Researcher: The target is the Gnk2-homologous domain of Arabidopsis thaliana cysteine-rich receptor-like protein kinase 2: KGPEDSIVCGNTTRKNKTFGDAVRQGLRNAVTEASGTGGYARASAKAGESESESAFVLANCWRTLSPDSCKQCLENASASVVKGCLPWSEGRALHTGCFLRYSDQDF

The starting binder is a nanobody: QLQLVESGGGLVQAGGSLRLSCTASGSASEMGWFRQGPGKEREFVAVIFVEDGSTYYVDSVKGRFTISRDNAKNTLYLQMNSLKSEDTAVYYCAARRYRDGPREYWGKGTRVTVSS

Structure prediction before any mutation:
Amino acid sequence: KGPEDSIVCGNTTRKNKTFGDAVRQGLRNAVTEASGTGGYARASAKAGESESESAFVLANCWRTLSPDSCKQCLENASASVVKGCLPWSEGRALHTGCFLRYSDQDF
Amino acid sequence: QLQLVESGGGLVQAGGSLRLSCTASGSASEMGWFRQGPGKEREFVAVIFVEDGSTYYVDSVKGRFTISRDNAKNTLYLQMNSLKSEDTAVYYCAARRYRDGPREYWGKGTRVTVSS
């Protein structure tokens, strides 16, 4: 089961459930902020007490998307990267007009 | 500042091919091509993620267009094959640097006309 055309996963380290939960929280925060404030957000979330378990996320829409299209694009991209890439340490979704990435490294 | 300069546009017969180039004055996180046809809004065509070369295309060009990049020259390409009259548009190179926030960089465009 490989990645779909719209997703690319980093396969360097298999993470645990705590990291996955941090990714989901970071993505919710980033998608909400980007959808509400102009198509761009960065967020992070800690997956416990260690900084080595932090998740870093970016959500971004090209300005050719309307606010509603940006929200829909990012929600779909978030769902795709979670389904397709966790529990791995890196995931990216490239969709028509939007981009979304999570990583265990600050980028 | 990131400057983008497109070239390679022109007149071509349907079924033909054309290669567009976009020279960037520096590196970017994501680069892509957009187009604006007569009487239409600017639309997404293709994007490449610079870090690992992964790509994404709008459905109408899949199998016909190929986006690629030359890292040494900071040059983005769009190879357009099996051209159709509906591909007639001004093609724009675009880029983003994730550290620059929501800022988008756009070229001035290069015109492609596909005659029947």

Where do they meet?

Modeller: On a face of target strands and adjoining loops. The target's Trp62 is surrounded by binder side chains, its Tyr40, Leu58, Leu94 and Phe99 offer further packing, and its Arg63, Arg92 and Arg101 pair with binder acids. Numbering is sequential along each chain, not by an antibody scheme. All structures and outcomes here are computed, not measured.

Researcher: The first round is Gly101→Val with Pro102→Met. The glycine grazes the target's Tyr40, and the proline rests against it. Would this binder hold on more firmly?

Modeller: No, far less firmly, the predictions say. No reliable pose emerges. Glycine and proline both shape backbones, so the binder's loop may be disturbed. The starting design remains our baseline, the best so far.

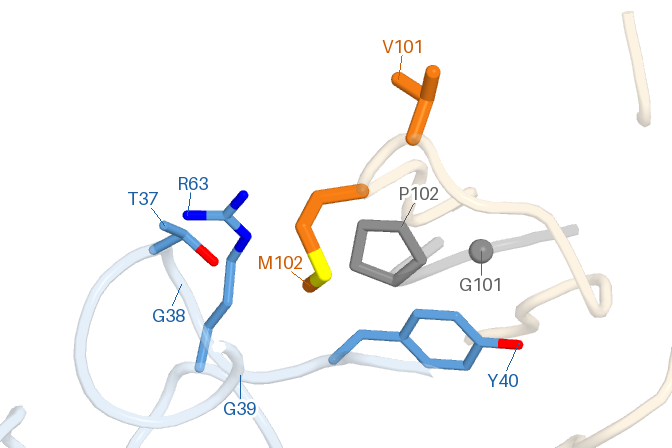
Gly101→Val and Pro102→Met, old side chains gray and new orange, with target residues including Tyr40 and Arg63 in blue. Here and below, any dashes link polar atoms that lie close in one sampled model; the discussion ignores those that don't recur across predictions.

Researcher: Imagine Glu51→Trp, Tyr56→Leu and Pro102→Val. Glu51 forms a salt bridge with target Arg101, Tyr56 lies against target Ser6, Leu94, His95 and Thr96, hydrogen-bonding to the last, and Pro102 meets target Tyr40. How would affinity compare?

Modeller: Predicted affinity is much lower, with no dependable pose. Removing both an acid and a broad aromatic contact is plausibly costly, though no single mutation can be blamed.

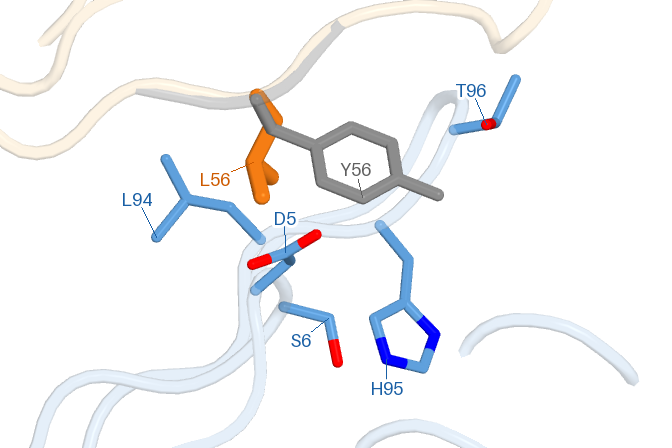
Tyr56→Leu, laid onto the baseline's pose beside target Ser6, Leu94, His95 and Thr96.

Researcher: Binder Ser54 skims target Val8 and Leu94, while binder Ala94 sits against target Trp62. With Ser54→Tyr and Ala94→Val, does it hold on as well?

Modeller: No, it is predicted to hold far less well, and its placement is uncertain. Both side chains grow, so either might crowd the interface.

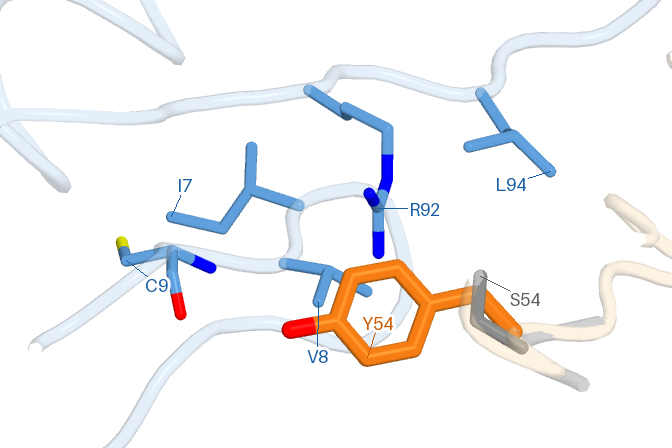
Ser54→Tyr, laid onto the baseline's pose near target Val8, Arg92 and Leu94.

Researcher: Take Tyr98→Leu. The tyrosine contacts target Leu58 and Phe99, and its backbone hydrogen-bonds to target Tyr40. Stronger or weaker?

Modeller: Much weaker in the prediction, without a trustworthy pose. With its neighbours as they stand, leucine apparently cannot substitute for the ring.

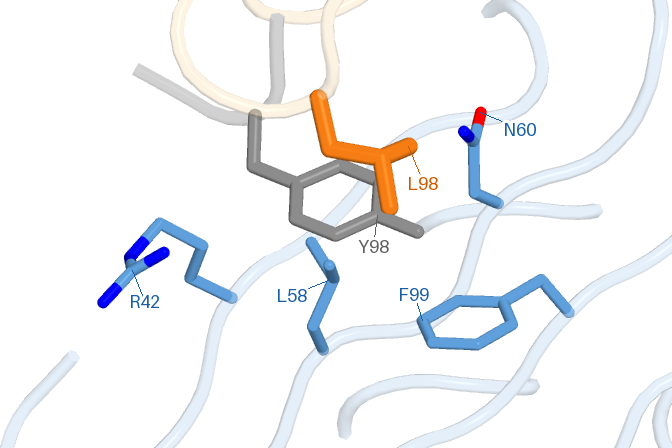
Tyr98→Leu near target Arg42, Leu58, Asn60 and Phe99.

Researcher: Next come Arg96→Gln, Tyr98→Phe and Pro102→Tyr. Arg96 lies against target Asn60 and Trp62, hydrogen-bonding to Asn60 and the Cys61 backbone. The other two cover target Tyr40, Leu58 and Phe99. A better binder or a worse one?

Modeller: A far worse one, as modelled. No convincing complex forms, so there are no contacts to explain why.

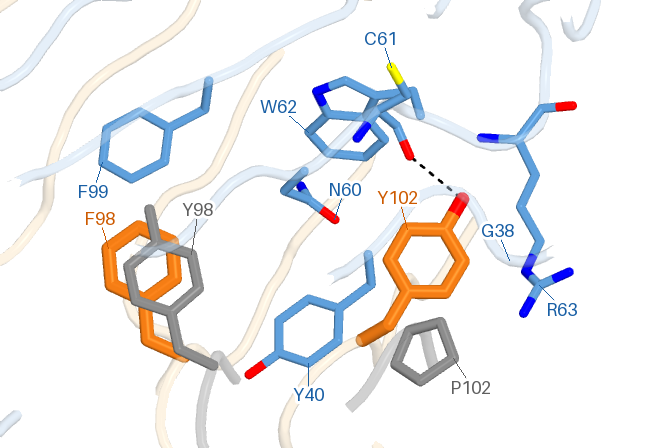
Tyr98→Phe and Pro102→Tyr near target Tyr40, Asn60, Arg63 and Phe99.

Researcher: What happens to affinity with Arg96→Gln and Tyr98→Leu, starting from those same contacts around target Asn60, Trp62, Leu58 and Phe99?

Modeller: Predicted affinity rises, and this becomes the baseline. Gln96 still bonds to target Asn60 and touches Trp62, but drops the Cys61 bond. Leu98 keeps the tyrosine's contacts and adds target Asn60, while binder Glu30 loses its hydrogen bond to target Trp62. Since Leu98 fares badly alongside Arg96, the positions appear coupled: perhaps the smaller glutamine lets leucine settle.

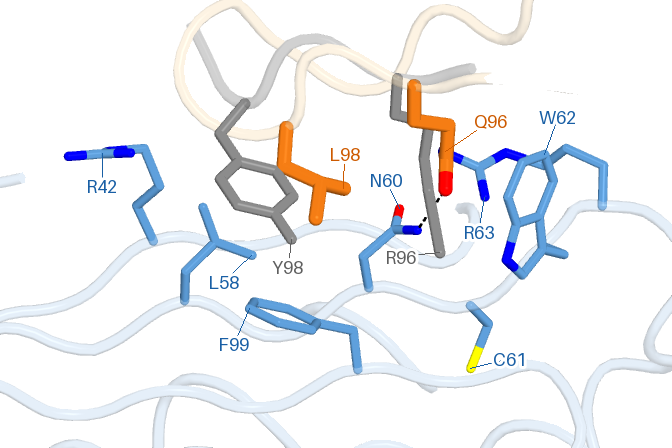
Arg96→Gln and Tyr98→Leu near target Leu58, Asn60, Trp62 and Phe99.

Researcher: Binder Leu98 now nestles among target Leu58, Asn60 and Phe99, and binder Gly101 grazes target Tyr40. Would Leu98→Val with Gly101→Asp hold more firmly?

Modeller: No, the predicted hold is far looser, with no settled pose. Valine may be too short, or the loop may need its glycine. Both rounds replacing Gly101 fare badly, but neither isolates it.

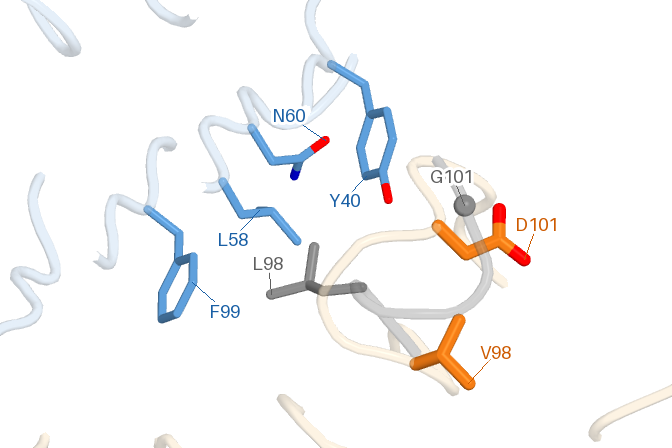
Leu98→Val and Gly101→Asp, laid onto the baseline's pose near target Tyr40, Leu58, Asn60 and Phe99.

Researcher: Picture Glu30→Tyr, Phe49→Glu and Glu104→Lys. Glu30 touches target Trp62, and Phe49 target Arg92 and Phe99. Glu104 meets target Trp62 and Arg63, with a salt bridge to that arginine and a hydrogen bond to its backbone. How does affinity compare?

Modeller: Computed affinity is far lower, and the pose is unresolved. Lysine beside the target's Arg63 could be repelled, and losing the binder's Phe49 ring could add to the damage.

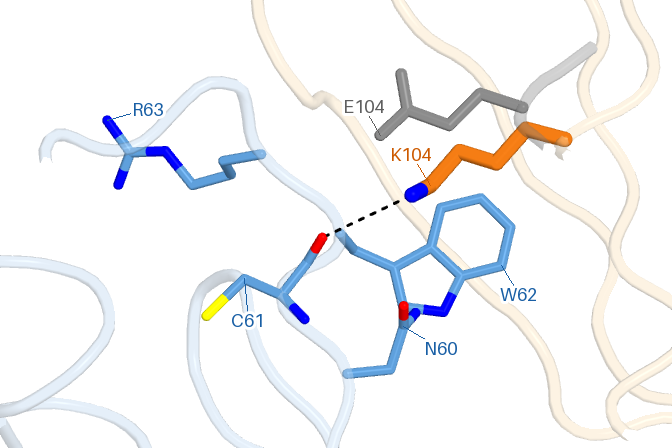
Glu104→Lys near target Asn60, Cys61, Trp62 and Arg63.

Researcher: Now Glu30→Leu, Ser54→Met and Arg103→Thr. Glu30 touches target Trp62, Ser54 in this baseline hydrogen-bonds to target Arg92, and Arg103 has no lasting contact. Does the variant hold on as well?

Modeller: Yes, and it is predicted to hold better, so all three join the baseline. Met54 spreads across target Ile7, Val8, Arg92 and Leu94, Leu30 reaches target Trp62 and Phe99, and Thr103 has no regular partner. Added nonpolar packing is a likely reason, though the credit cannot be divided.

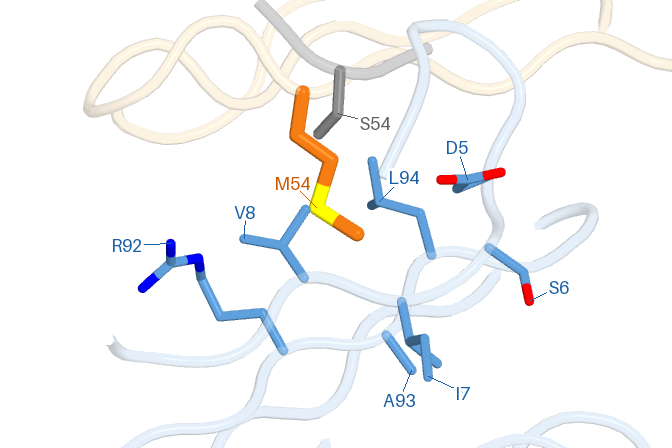
Ser54→Met near target Ile7, Val8, Arg92 and Leu94.

Researcher: Consider Phe49→Asn, Met54→Ile and Pro102→Tyr. Phe49 leans on target Arg92 and Phe99, Met54 on the patch just described, and Pro102 on target Tyr40. Stronger or weaker?

Modeller: Weaker, by prediction. Asn49 only brushes target Leu94 and Phe99, Ile54 keeps just target Val8 and Leu94, and binder Glu51 loses its salt bridge. Tyr102 adds target Asn60 and Arg63, but that apparently cannot offset the thinner packing around target Arg92.

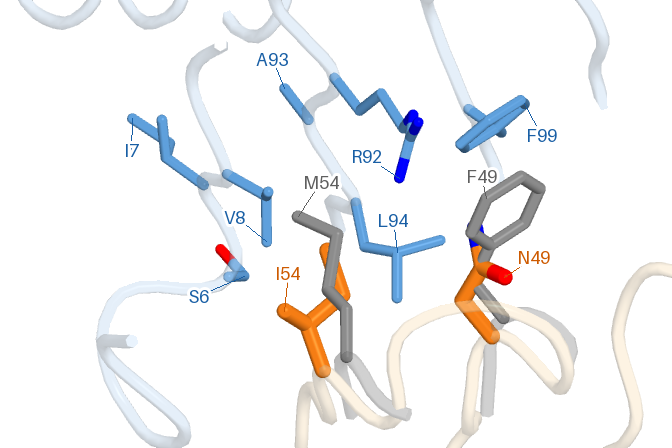
Phe49→Asn and Met54→Ile near target Val8, Arg92, Leu94 and Phe99.

Researcher: Binder Glu104 currently lies against target Trp62 and Arg63 and hydrogen-bonds to the latter's backbone. Does Glu104→Leu make a better or worse binder?

Modeller: A much worse one is predicted. Leu104 touches only target Trp62, which also trades binder Leu30 and Ala94 for Phe44 and Val47. Leucine's side chain cannot hydrogen-bond, so this target loop probably loses an anchor.

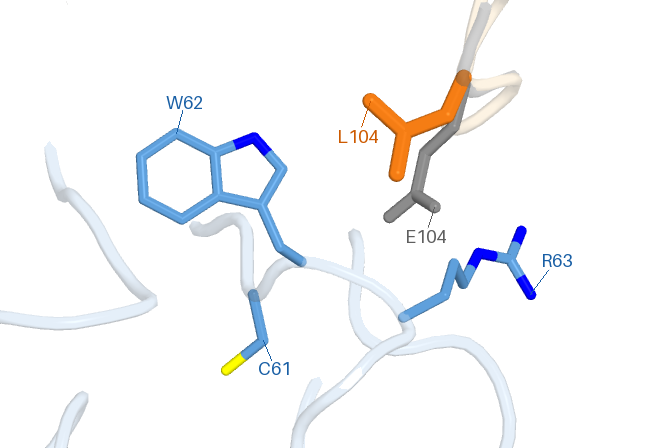
Glu104→Leu near target Cys61, Trp62 and Arg63.

Researcher: What happens when Glu104→Tyr replaces that same glutamate beside target Trp62 and Arg63?

Modeller: Predicted affinity falls sharply. Yet Tyr104 touches both residues and hydrogen-bonds to the target backbone at Cys61, Trp62 and Arg63, so its own contacts don't explain the drop. Binder Gln96 does leave target Trp62. Glutamate's charge or size may matter more than hydrogen bonding alone.

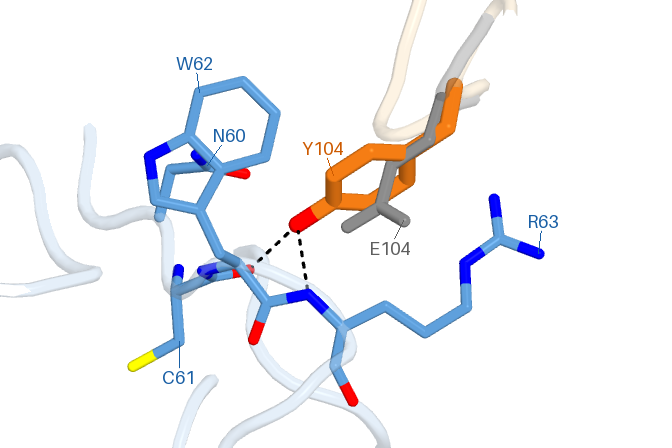
Glu104→Tyr near target Asn60, Cys61, Trp62 and Arg63.

Researcher: Binder Asp52 forms a salt bridge with target Arg92. Would Asp52→Ser give a firmer hold?

Modeller: No, a less firm one is expected. Ser52 has no stable contact. Binder Thr55 gains a backbone hydrogen bond with target Asp5, and binder Lys62 a salt bridge with target Glu4, but these seemingly don't repay the lost charge pair.

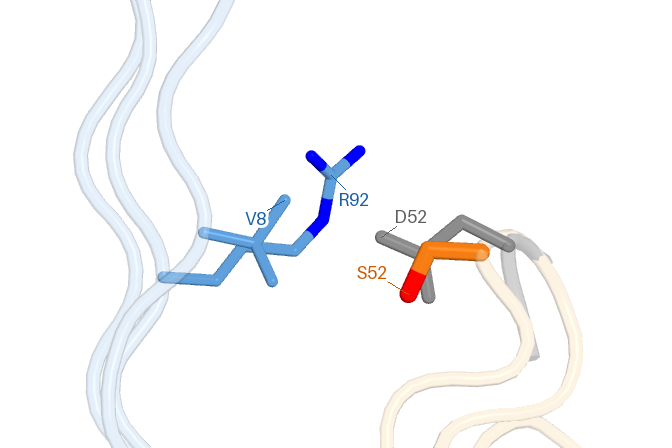
Asp52→Ser near target Val8 and Arg92.

Researcher: Suppose the only differences are Arg97→Val and Pro102→Phe. Arg97 has no persistent contact, and Pro102 rests on target Tyr40. How does affinity compare?

Modeller: Predicted affinity is roughly unchanged, so the baseline stays. Val97 is likewise unengaged, while Phe102 touches target Tyr40 and Arg63. Binder Leu98 gains target Tyr40 and binder Leu30 loses target Trp62, so gains and losses may cancel.

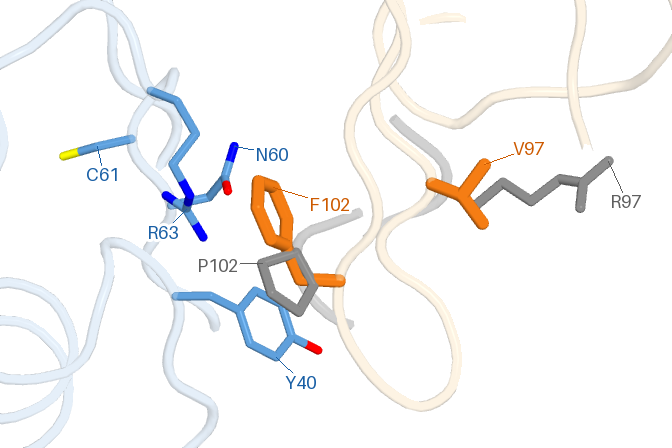
Arg97→Val and Pro102→Phe near target Tyr40, Asn60, Cys61 and Arg63.

Researcher: With Pro102→Leu alone, at that same contact with target Tyr40, does the binder hold on as well?

Modeller: Yes, and better in the prediction, making this the baseline. Leu102 still meets target Tyr40, and the gains lie nearby. Binder Leu98 adds packing against that tyrosine and a backbone hydrogen bond to target Arg42, and binder Gln96 bonds to the target's Cys61 backbone, though binder Leu30 leaves target Trp62. Leucine may let the loop seat more closely than proline does.

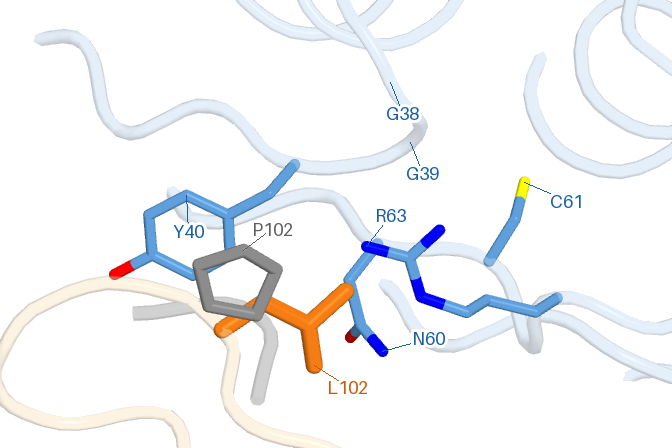
Pro102→Leu near target Tyr40, Asn60 and Arg63.

Researcher: Next are Thr55→Val and Leu102→Val. Thr55 lightly brushes target Pro3, Glu4, Asp5 and Leu94, and Leu102 contacts target Tyr40. Stronger or weaker?

Modeller: Neither; predicted binding is about equal, and the baseline stands. Val55 just skims target Leu94, and Val102 keeps target Tyr40, suggesting that a smaller aliphatic side chain suffices there.

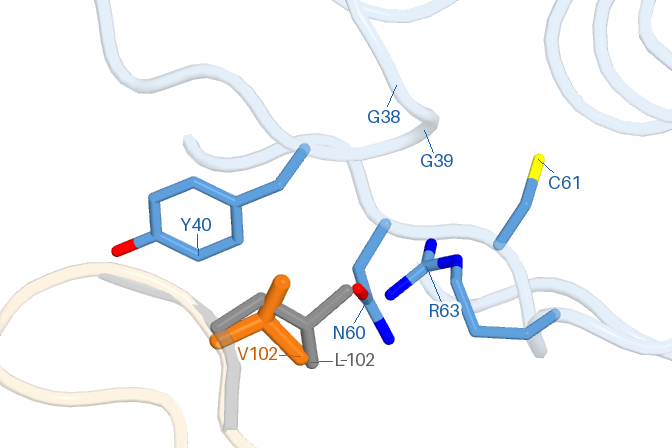
Leu102→Val near target Gly39, Tyr40 and Arg63.

Researcher: Binder Glu51 pairs with target Arg101, and Thr55 has those same faint contacts. Do Glu51→Asp and Thr55→Asp make a better or worse binder?

Modeller: A worse one, as computed. Asp51 loses the salt bridge, Asp55 only grazes target Leu94, and binder Gln96 loses its bond to target Cys61. Aspartate may be too short to reach the arginine, although the new charge at 55 could also contribute.

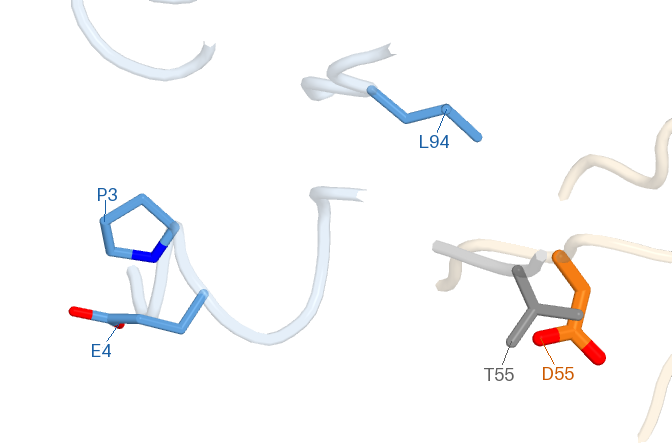
Thr55→Asp near target Pro3, Glu4 and Leu94.

Researcher: Which design comes out best overall?

Modeller: The one carrying Glu30→Leu, Ser54→Met, Arg96→Gln, Tyr98→Leu, Pro102→Leu and Arg103→Thr, predicted to bind far better than the start: QLQLVESGGGLVQAGGSLRLSCTASGSASLMGWFRQGPGKEREFVAVIFVEDGMTYYVDSVKGRFTISRDNAKNTLYLQMNSLKSEDTAVYYCAAQRLRDGLTEYWGKGTRVTVSS

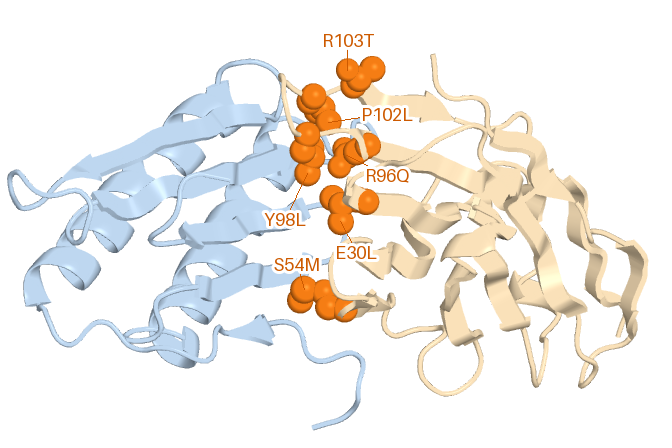
The whole final complex, target pale blue and binder pale orange, with side chains that differ from the start as orange spheres.

Researcher: What does this target want from a binder?

Modeller: The predictions favor acids facing its arginines: binder Glu104 at target Arg63, Asp52 at Arg92 and, less cleanly shown, Glu51 at Arg101. They favor nonpolar packing across its strands, with binder Phe49 on target Arg92 and Phe99, a long, flexible Met54 over target Ile7, Val8 and Leu94, and Tyr56 by target His95 and Thr96, although that evidence comes from combined mutations.

In the binder's long loop, they favor Gln96 and Leu98 together around target Asn60, and an aliphatic residue such as leucine at 102 against target Tyr40. Keeping binder Ala94 and Gly101 small is the cautious choice.

They argue against removing or shortening those acids, placing leucine or tyrosine at binder position 104, and pairing Leu98 with Arg96 in the binder.